Side-chain preferences of a nanobody against a phage tail assembly protein

The target was a phage tail assembly protein from Pseudomonadota, or possibly one domain of it, with the sequence: MSMTAKNDLKPKTDKPSVDLEVPLNTPSGVVNTITFRRGKAKDMMAAQRIESDPARRELVLMTMLAEEKLTPEDLEELDLADLAEVQAAFQSLFLRSTRQRDAVGSEGAAG

The binder was a nanobody (VHH) of 123 residues, which began as: EVQLVESGGGLVQPGGSLRLSCAASGFSIIYSFMYWVRQAPGKGLEWVSEIYGITGITKYADSVEGRFTISRDNAKNTLYLQMNSLRPEDTAVYYCAKDSEKGDEVGGPLISRGQGTLVTVSS

A model of the two together, with the target as the first chain:
């Protein structure tokens, strides 16, 4: 009955978010939280056409998926510790529910 | 350096249409939130419309929604405002504007903007 302590208990969220330790000052206001929505393949393709540099392309795509008013230039001002958390939240959008397919018989022993 | 040059203003009858252009240089509009604002005679600045260059997502003031369309051509680095069903109360100097990294103040010249283009709607 109990299913605690499994990695399966870390649900994939539709809108992962990060509360910033160092708020961003942007022209549109102070941003204290960055929240991402799910993207589509076309968003990635658009980001590739806009920006050839992989690091800047990631920032471009982040602004496309962020609910907050952010530009790539705004994201360049993130505190490094916050950036690490933002990147982790962003990358979580790319995780498939492939564990359901890969995890035949691994429920409860997720690792 | 950032430069914005508005054009396309003029005299038009009520119910008419007009298309404003804003040529940007010194930065790429694709990475920016871009705005149209206007100032009617004797009034303060009024926010009209917004677009984010990367996504193309737009927003409008209630007074113009359904009549005005903001758009951009990222390759030409140019912002547009298509104004349809014009009314006398749309008479104003129209400015395009870029978000400033220096902050966001209501009613103040805190953002980069051009010289403006006059739109007069009169019979």
């Amino acid at each position: 009955m109990s299913m605690t302590a499994k990695n399966d208990l870390k649900p994939k969220t539709d809108k992962p978010s990060v509360d910033l330790e160092v708020p961003l000052n942007t022209p549109s206001g102070v941003v204290n939280t960055i929240t991402f929505r799910r993207g589509k393949a076309k968003d990635m393709m658009a980001a590739q056409r806009i920006e050839s540099d992989p690091a800047r392309r990631e920032l471009v795509l982040m602004t496309m998926l962020a609910e907050e008013k952010l530009t790539p230039e705004d994201l360049e001002e993130l505190d490094l510790a916050d950036l690490a958390e933002v990147q982790a939240a962003f990358q979580s959008l790319f995780l498939r529910s492939t564990r359901q397919r890969d995890a035949v018989g691994s429920e409860g022993a997720a690792g | 350096e950032v430069q914005l040059v508005e054009s396309g203003g003029g005299l038009v009858q009520p119910g008419g249409s007009l298309r404003l252009s804003c040529a940007a240089s010194g930065f790429s509009i694709i990475y920016s939130f871009m705005y149209w604002v206007r100032q009617a005679p004797g009034k303060g600045l009024e926010w009209v419309s917004e677009i984010y260059g990367i996504t193309g997502i737009t927003k409008y003031a209630d007074s113009v929604e359904g009549r005005f369309t903001i758009s951009r051509d990222n390759a030409k680095n140019t912002l547009y405002l298509q104004m349809n069903s014009l009314r006398p109360e749309d008479t104003a100097v129209y400015y395009c504007a870029k978000d400033s990294e220096k902050g966001d103040e209501v009613g103040g010249p805190l953002i980069s903007r051009g010289q403006g283009t006059l739109v007069t709607v009169s019979s």

Residues are numbered sequentially along each chain, not by an antibody scheme. The site on the target combined a hydrophobic patch on helices (I50, V60, M64 and P72), a loop around P27 and S28, and a stretch running from the basic K69 to the acidic E73 and D74. The binder faced it with its complementarity-determining regions, CDR1 to CDR3. All structures were predicted, and all binding outcomes were computed from them rather than measured.

The first trial made I54S in CDR2, where isoleucine had rested against target I50, V60, M64 and P72. With this substitution, the binder was predicted to grip the target far more loosely than the starting design, which remained the running best. The variant could not be placed reliably. A small, polar serine probably left the hydrophobic patch uncovered.

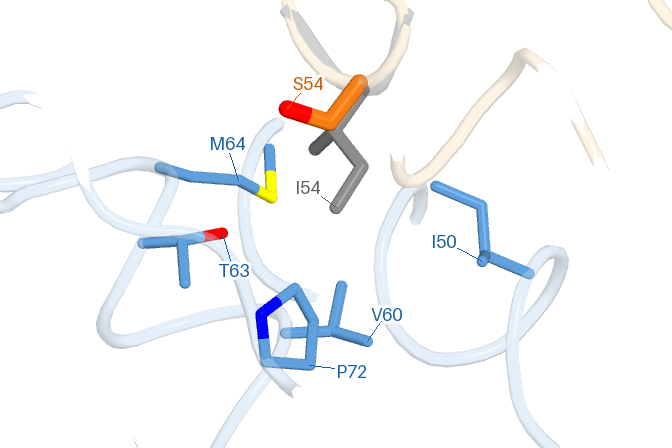
I54S overlaid on the earlier pose, with the old side chain gray, the new one orange and target I50, V60, M64 and P72 blue. Each close-up shows one of several predicted models, with close polar atoms joined by dashes; the text follows the consensus of the predictions, so the two can differ.

The second trial combined F33P in CDR1 with D104G in CDR3. F33 had lain against target K69 and T71, while D104 had no lasting contact. The computed result was far weaker binding, with no dependable model of the complex. Proline may have cost aromatic packing or distorted the backbone, although the effects of the two substitutions could not be separated.

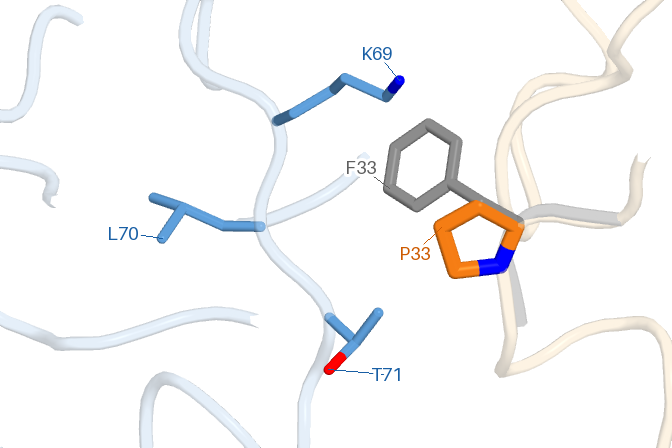
F33P overlaid on the earlier pose, beside target K69, L70 and T71.

The third trial introduced D99N in CDR3, at an aspartate lying against target P27. The predicted advantage went to the variant, which became the running best. Asparagine kept that packing, and its backbone formed a hydrogen bond to target S28. A neutral amide was probably easier to accommodate than a charge beside the nonpolar proline ring.

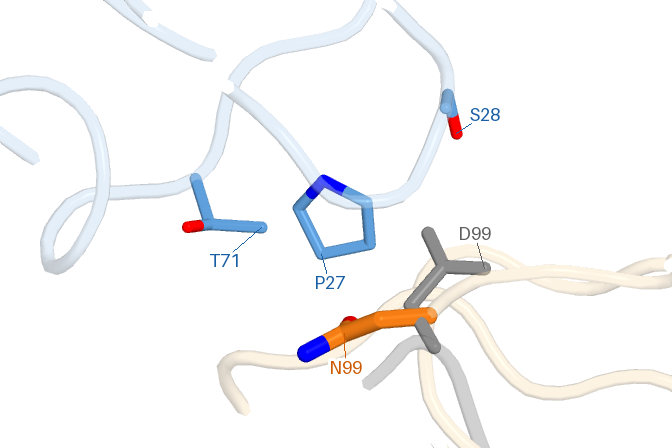
D99N with target P27, S28 and T71.

The fourth trial made E50A in CDR2, at a glutamate that formed a salt bridge with target K69. Once alanine was in place, the modelled grip was far looser than that of the running best. No trustworthy pose emerged, suggesting that pairing with the lysine's charge helped anchor the interface.

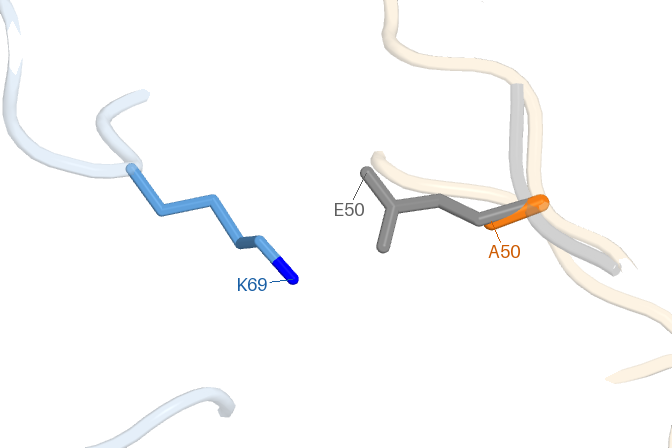
E50A overlaid on the earlier pose, beside target K69.

The fifth trial, I54M, returned to the CDR2 isoleucine on the target's hydrophobic patch. Binding was computed to be far weaker, and the binder's position was uncertain. Since both methionine and serine fared badly, the patch seemed to require the compact, branched shape of isoleucine as well as its hydrophobicity.

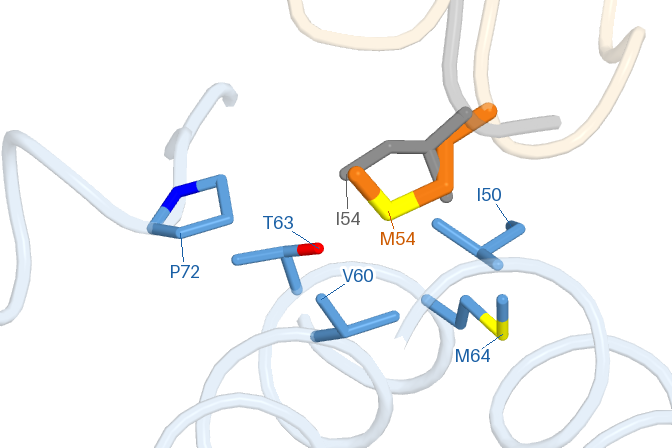
I54M among target I50, V60, M64 and P72.

The sixth trial paired P109N with I111L, at CDR3 positions that had no persistent contact with the target. The prediction favored the variant, and both substitutions were carried forward. N109 lay against target S28 and hydrogen-bonded to S28 and K69, while L111 made no stable contact. Between them, binder L110 gained packing and a backbone-to-backbone hydrogen bond with target P27. This attachment of CDR3 apparently outweighed the loss of a hydrogen bond from binder Y52 to the backbone of target L70.

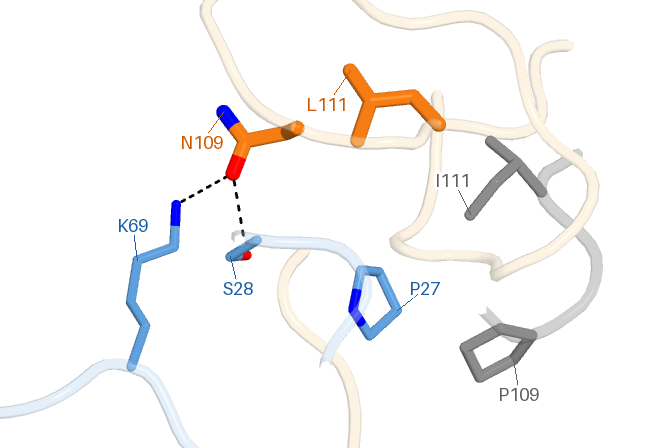
P109N and I111L near target P27, S28 and K69, with the old binder overlaid on the new pose.

The seventh trial made S100L in CDR3, where serine only grazed target P27. With leucine, the binder was expected to hold the target more loosely than the running best did. Leucine also merely grazed the proline; binder E101 gained packing there, but binder N109 lost its hydrogen bond to target K69. The added bulk may have shifted the loop.

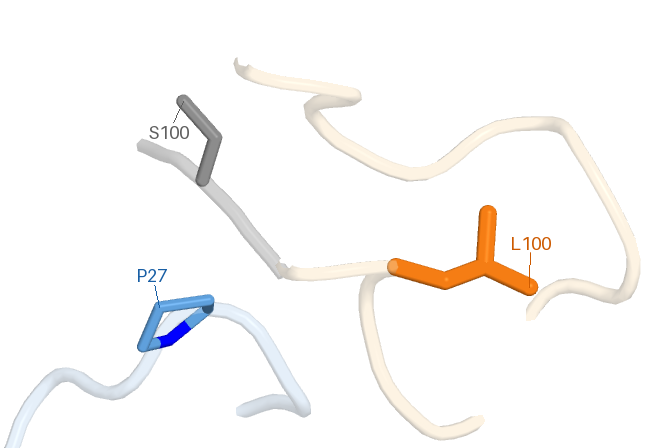
S100L near target P27, with the old binder overlaid on the new pose.

The eighth trial combined N99E and G108D in CDR3. N99 had rested on target P27, and G108 had brushed target P27, S28 and G29. Weaker binding was computed for the pair. Those contacts persisted, but E99 sat close to the like-charged target D74. Repulsion would fit the earlier preference for asparagine over aspartate, although G108D may also have contributed.

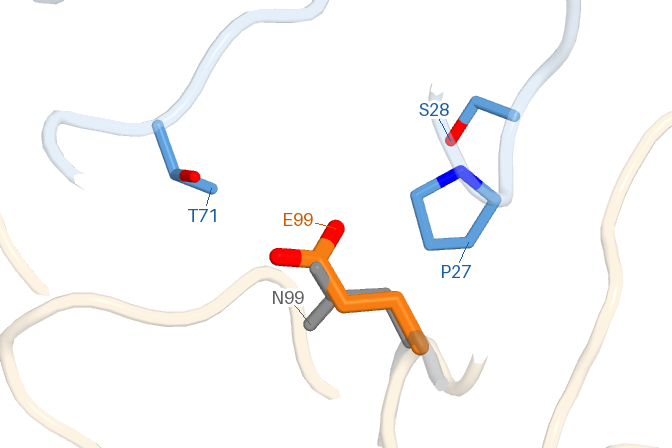
N99E with target P27, S28 and T71.

The ninth trial made F33Y, at the CDR1 ring lying against target K69 and T71. The predicted comparison with the running best was roughly a tie, and phenylalanine was retained. Tyrosine preserved the packing, and binder E101 settled against target P27. The shared ring appeared to matter more than the added hydroxyl.

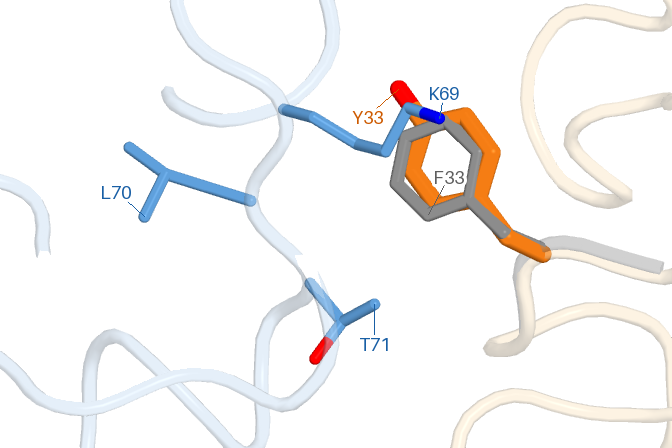
F33Y beside target K69, L70 and T71.

The tenth trial, N109P, restored the original proline where asparagine had hydrogen-bonded to target S28 and K69. After this reversal, the binder was predicted to grip more loosely. Proline only skimmed target P27 and S28, and binder Y35 lost its hydrogen bond to target K69, although binder E101 gained packing against P27. Because binder L111 was still present, the comparison isolated a contribution from N109, most likely its hydrogen bonding.

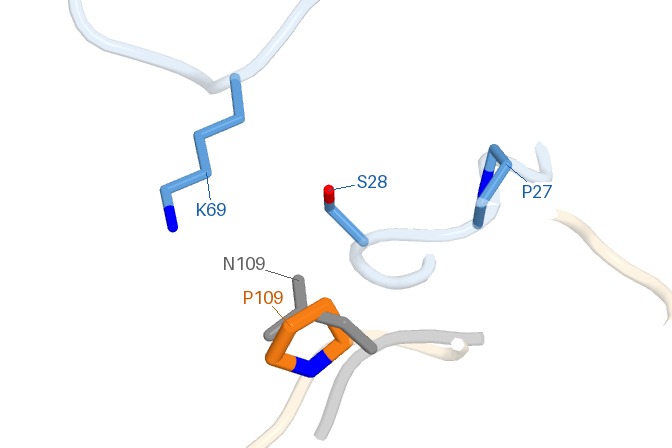
N109P with target P27, S28 and K69.

The eleventh trial introduced E101Y in CDR3. The glutamate lightly touched target N25 and P27, and in the starting design had lain near target E73. Binding was computed to be tighter, and the variant became the running best. Tyrosine packed against target P27 and E73 and hydrogen-bonded to the side chain and backbone of D74. A neutral ring bearing a hydrogen-bond donor plausibly suited this acidic edge better than a carboxylate.

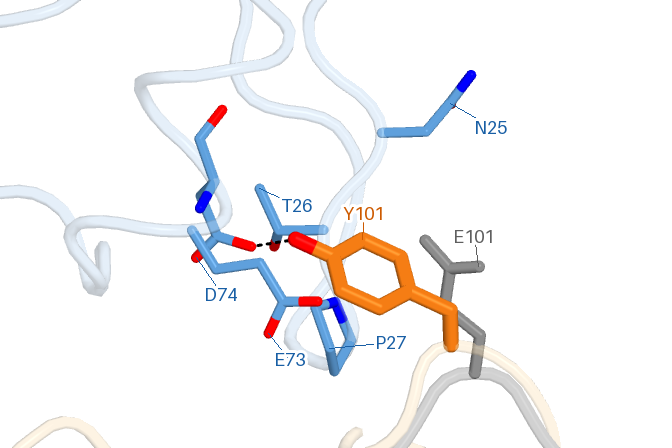
E101Y among target N25, P27, E73 and D74.

The twelfth trial combined F33Y with L110R. F33 had contacted target K69 and T71, while L110 had met target P27 through packing and a backbone hydrogen bond. Neither design had a clear predicted advantage, so the running best stood. Both new residues kept those contacts, though binder Y101 lost its bond to the backbone of target D74. Position 110 may have tolerated arginine because its hydrogen bond used the main chain.

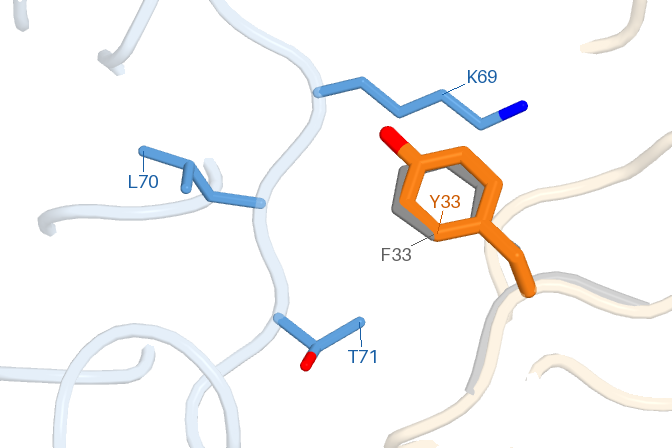
F33Y with target K69, L70 and T71.

The thirteenth trial made Y31M in CDR1, where tyrosine lay against target I50 and V60 and hydrogen-bonded to E51. With methionine, the modelled hold was looser than that of the running best. The packing survived, but the bond to target E51 did not, a likely cost of removing the hydroxyl. Elsewhere, binder Y52 regained its bond to the target backbone at L70, and binder Y101 lost its own at D74.

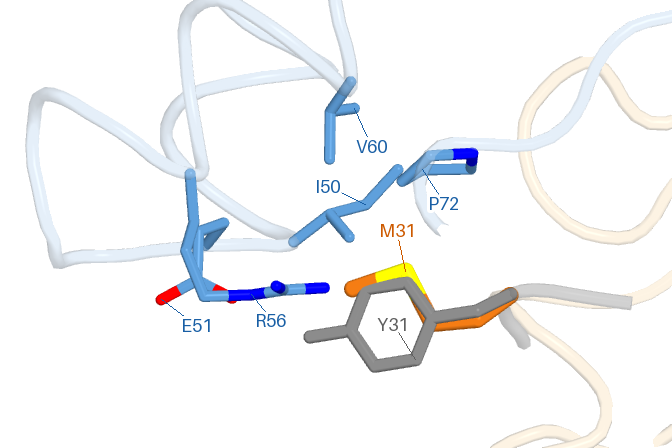
Y31M near target I50, E51 and V60.

The fourteenth trial, S100T, altered the CDR3 serine at the fringe of target P27. Computed binding was essentially unaltered, and serine was kept. Threonine made the same glancing contact. Taken with the leucine result, this suggested that small polar residues suited the position.

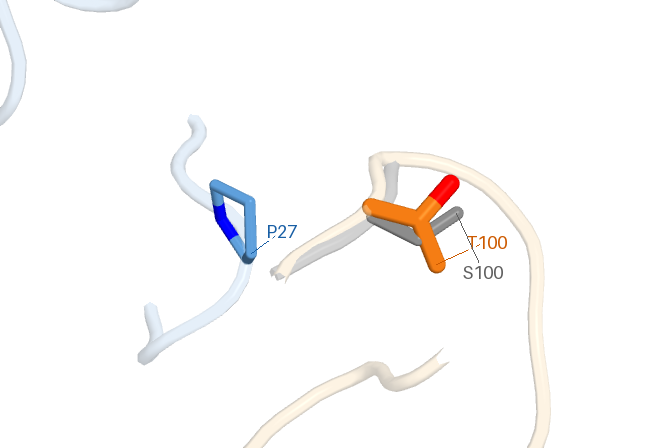
S100T beside target P27.

The fifteenth trial made Y31W, again replacing the tyrosine that engaged target I50, E51 and V60. The predicted advantage lay with the running best. Tryptophan touched these and nearby residues only lightly and made no hydrogen bond to E51, although binder Y52 recovered its bond to the backbone of target L70. The larger ring apparently could not reproduce tyrosine's fit.

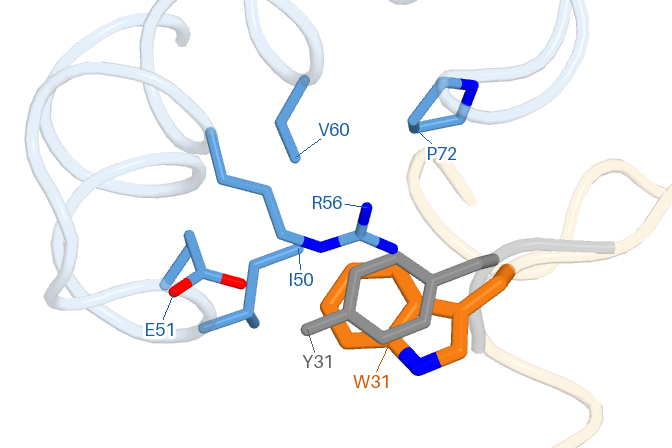
Y31W among target I50, E51, R56, V60 and P72.

The sixteenth trial, N109Y, replaced the CDR3 asparagine bridging target S28 and K69. Once it was made, the binder was expected to grip more loosely. Tyrosine bonded to K69 but only packed against S28. Binder Y35 lost its bond to that lysine, and binder K59 came near its like charge. Binder Y101 gained packing against target T26 but lost its bond to the D74 backbone. The ring probably disturbed a polar network that the smaller amide fitted.

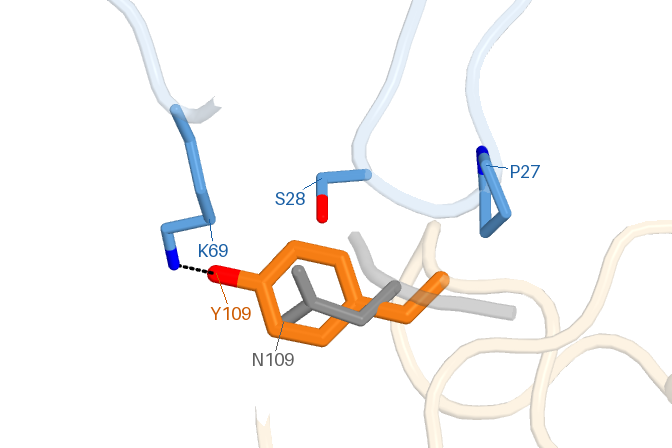
N109Y with target P27, S28 and K69.

The seventeenth trial paired F33I with L110I, at residues lying against target K69 and T71 and against target P27, respectively. The calculation gave weaker binding. Both isoleucines kept their predecessors' contacts, but binder Y52 shifted from target T63 to L70, and binder I54 lost contact with target I50. Removing the ring may have unsettled CDR2, though neither substitution was tested alone.

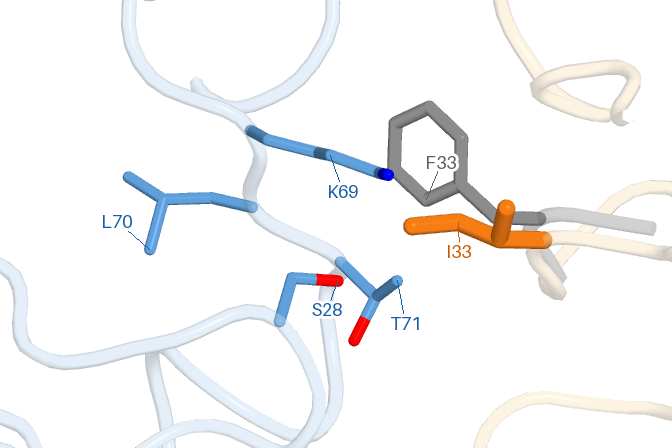
F33I near target S28, K69, L70 and T71.

The eighteenth trial made Y101N, at the CDR3 tyrosine engaging target P27, E73 and D74. In predicted binding, the running best came out ahead. Asparagine retained only the packing against P27, and was presumably too short to reach the acidic residues.

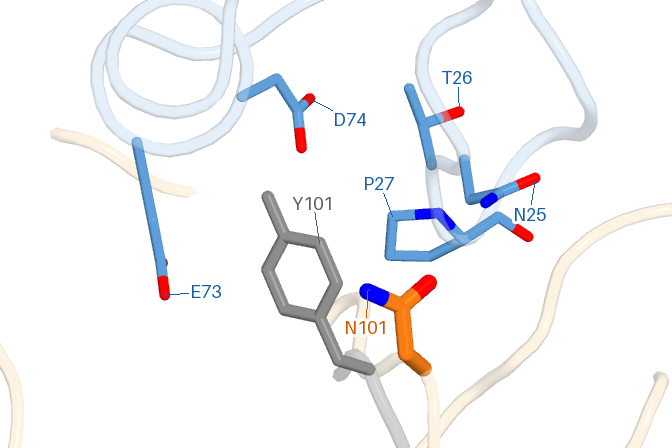
Y101N among target N25, P27, E73 and D74.

The best design overall was that of the eleventh trial, carrying D99N, E101Y, P109N and I111L, and its predicted binding was far better than that of the start. Its sequence was: EVQLVESGGGLVQPGGSLRLSCAASGFSIIYSFMYWVRQAPGKGLEWVSEIYGITGITKYADSVEGRFTISRDNAKNTLYLQMNSLRPEDTAVYYCAKNSYKGDEVGGNLLSRGQGTLVTVSS

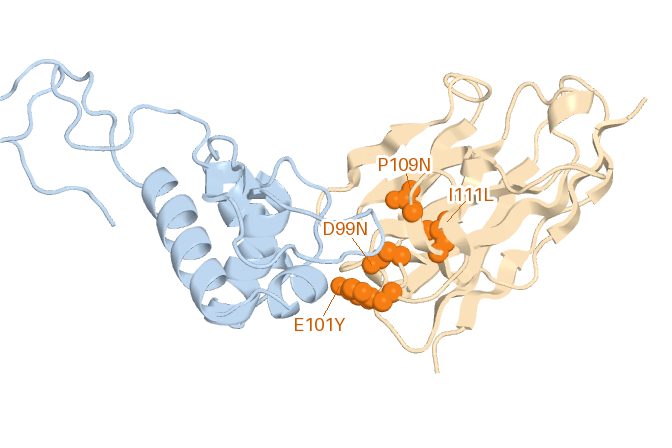
The whole final complex, with the target pale blue, the binder pale orange and the side chains that differ from the start as orange spheres.

Against this target, the predictions favored isoleucine at binder position 54 on the hydrophobic patch, and glutamate at 50 opposite target K69, supported by hydrogen bonds from binder Y35 and N109. In CDR1 they favored tyrosine at 31, combining packing with a bond to target E51, and either phenylalanine or tyrosine at 33. In CDR3 they favored neutral asparagines at 99 and 109, a small polar residue at 100, a backbone bond from 110 to target P27, and tyrosine at 101 reaching target E73 and D74. They argued against acidic side chains near that acidic edge, extra bulk at binder positions 31, 100 or 109, a change of shape at 54, and removing the polar partners of target K69.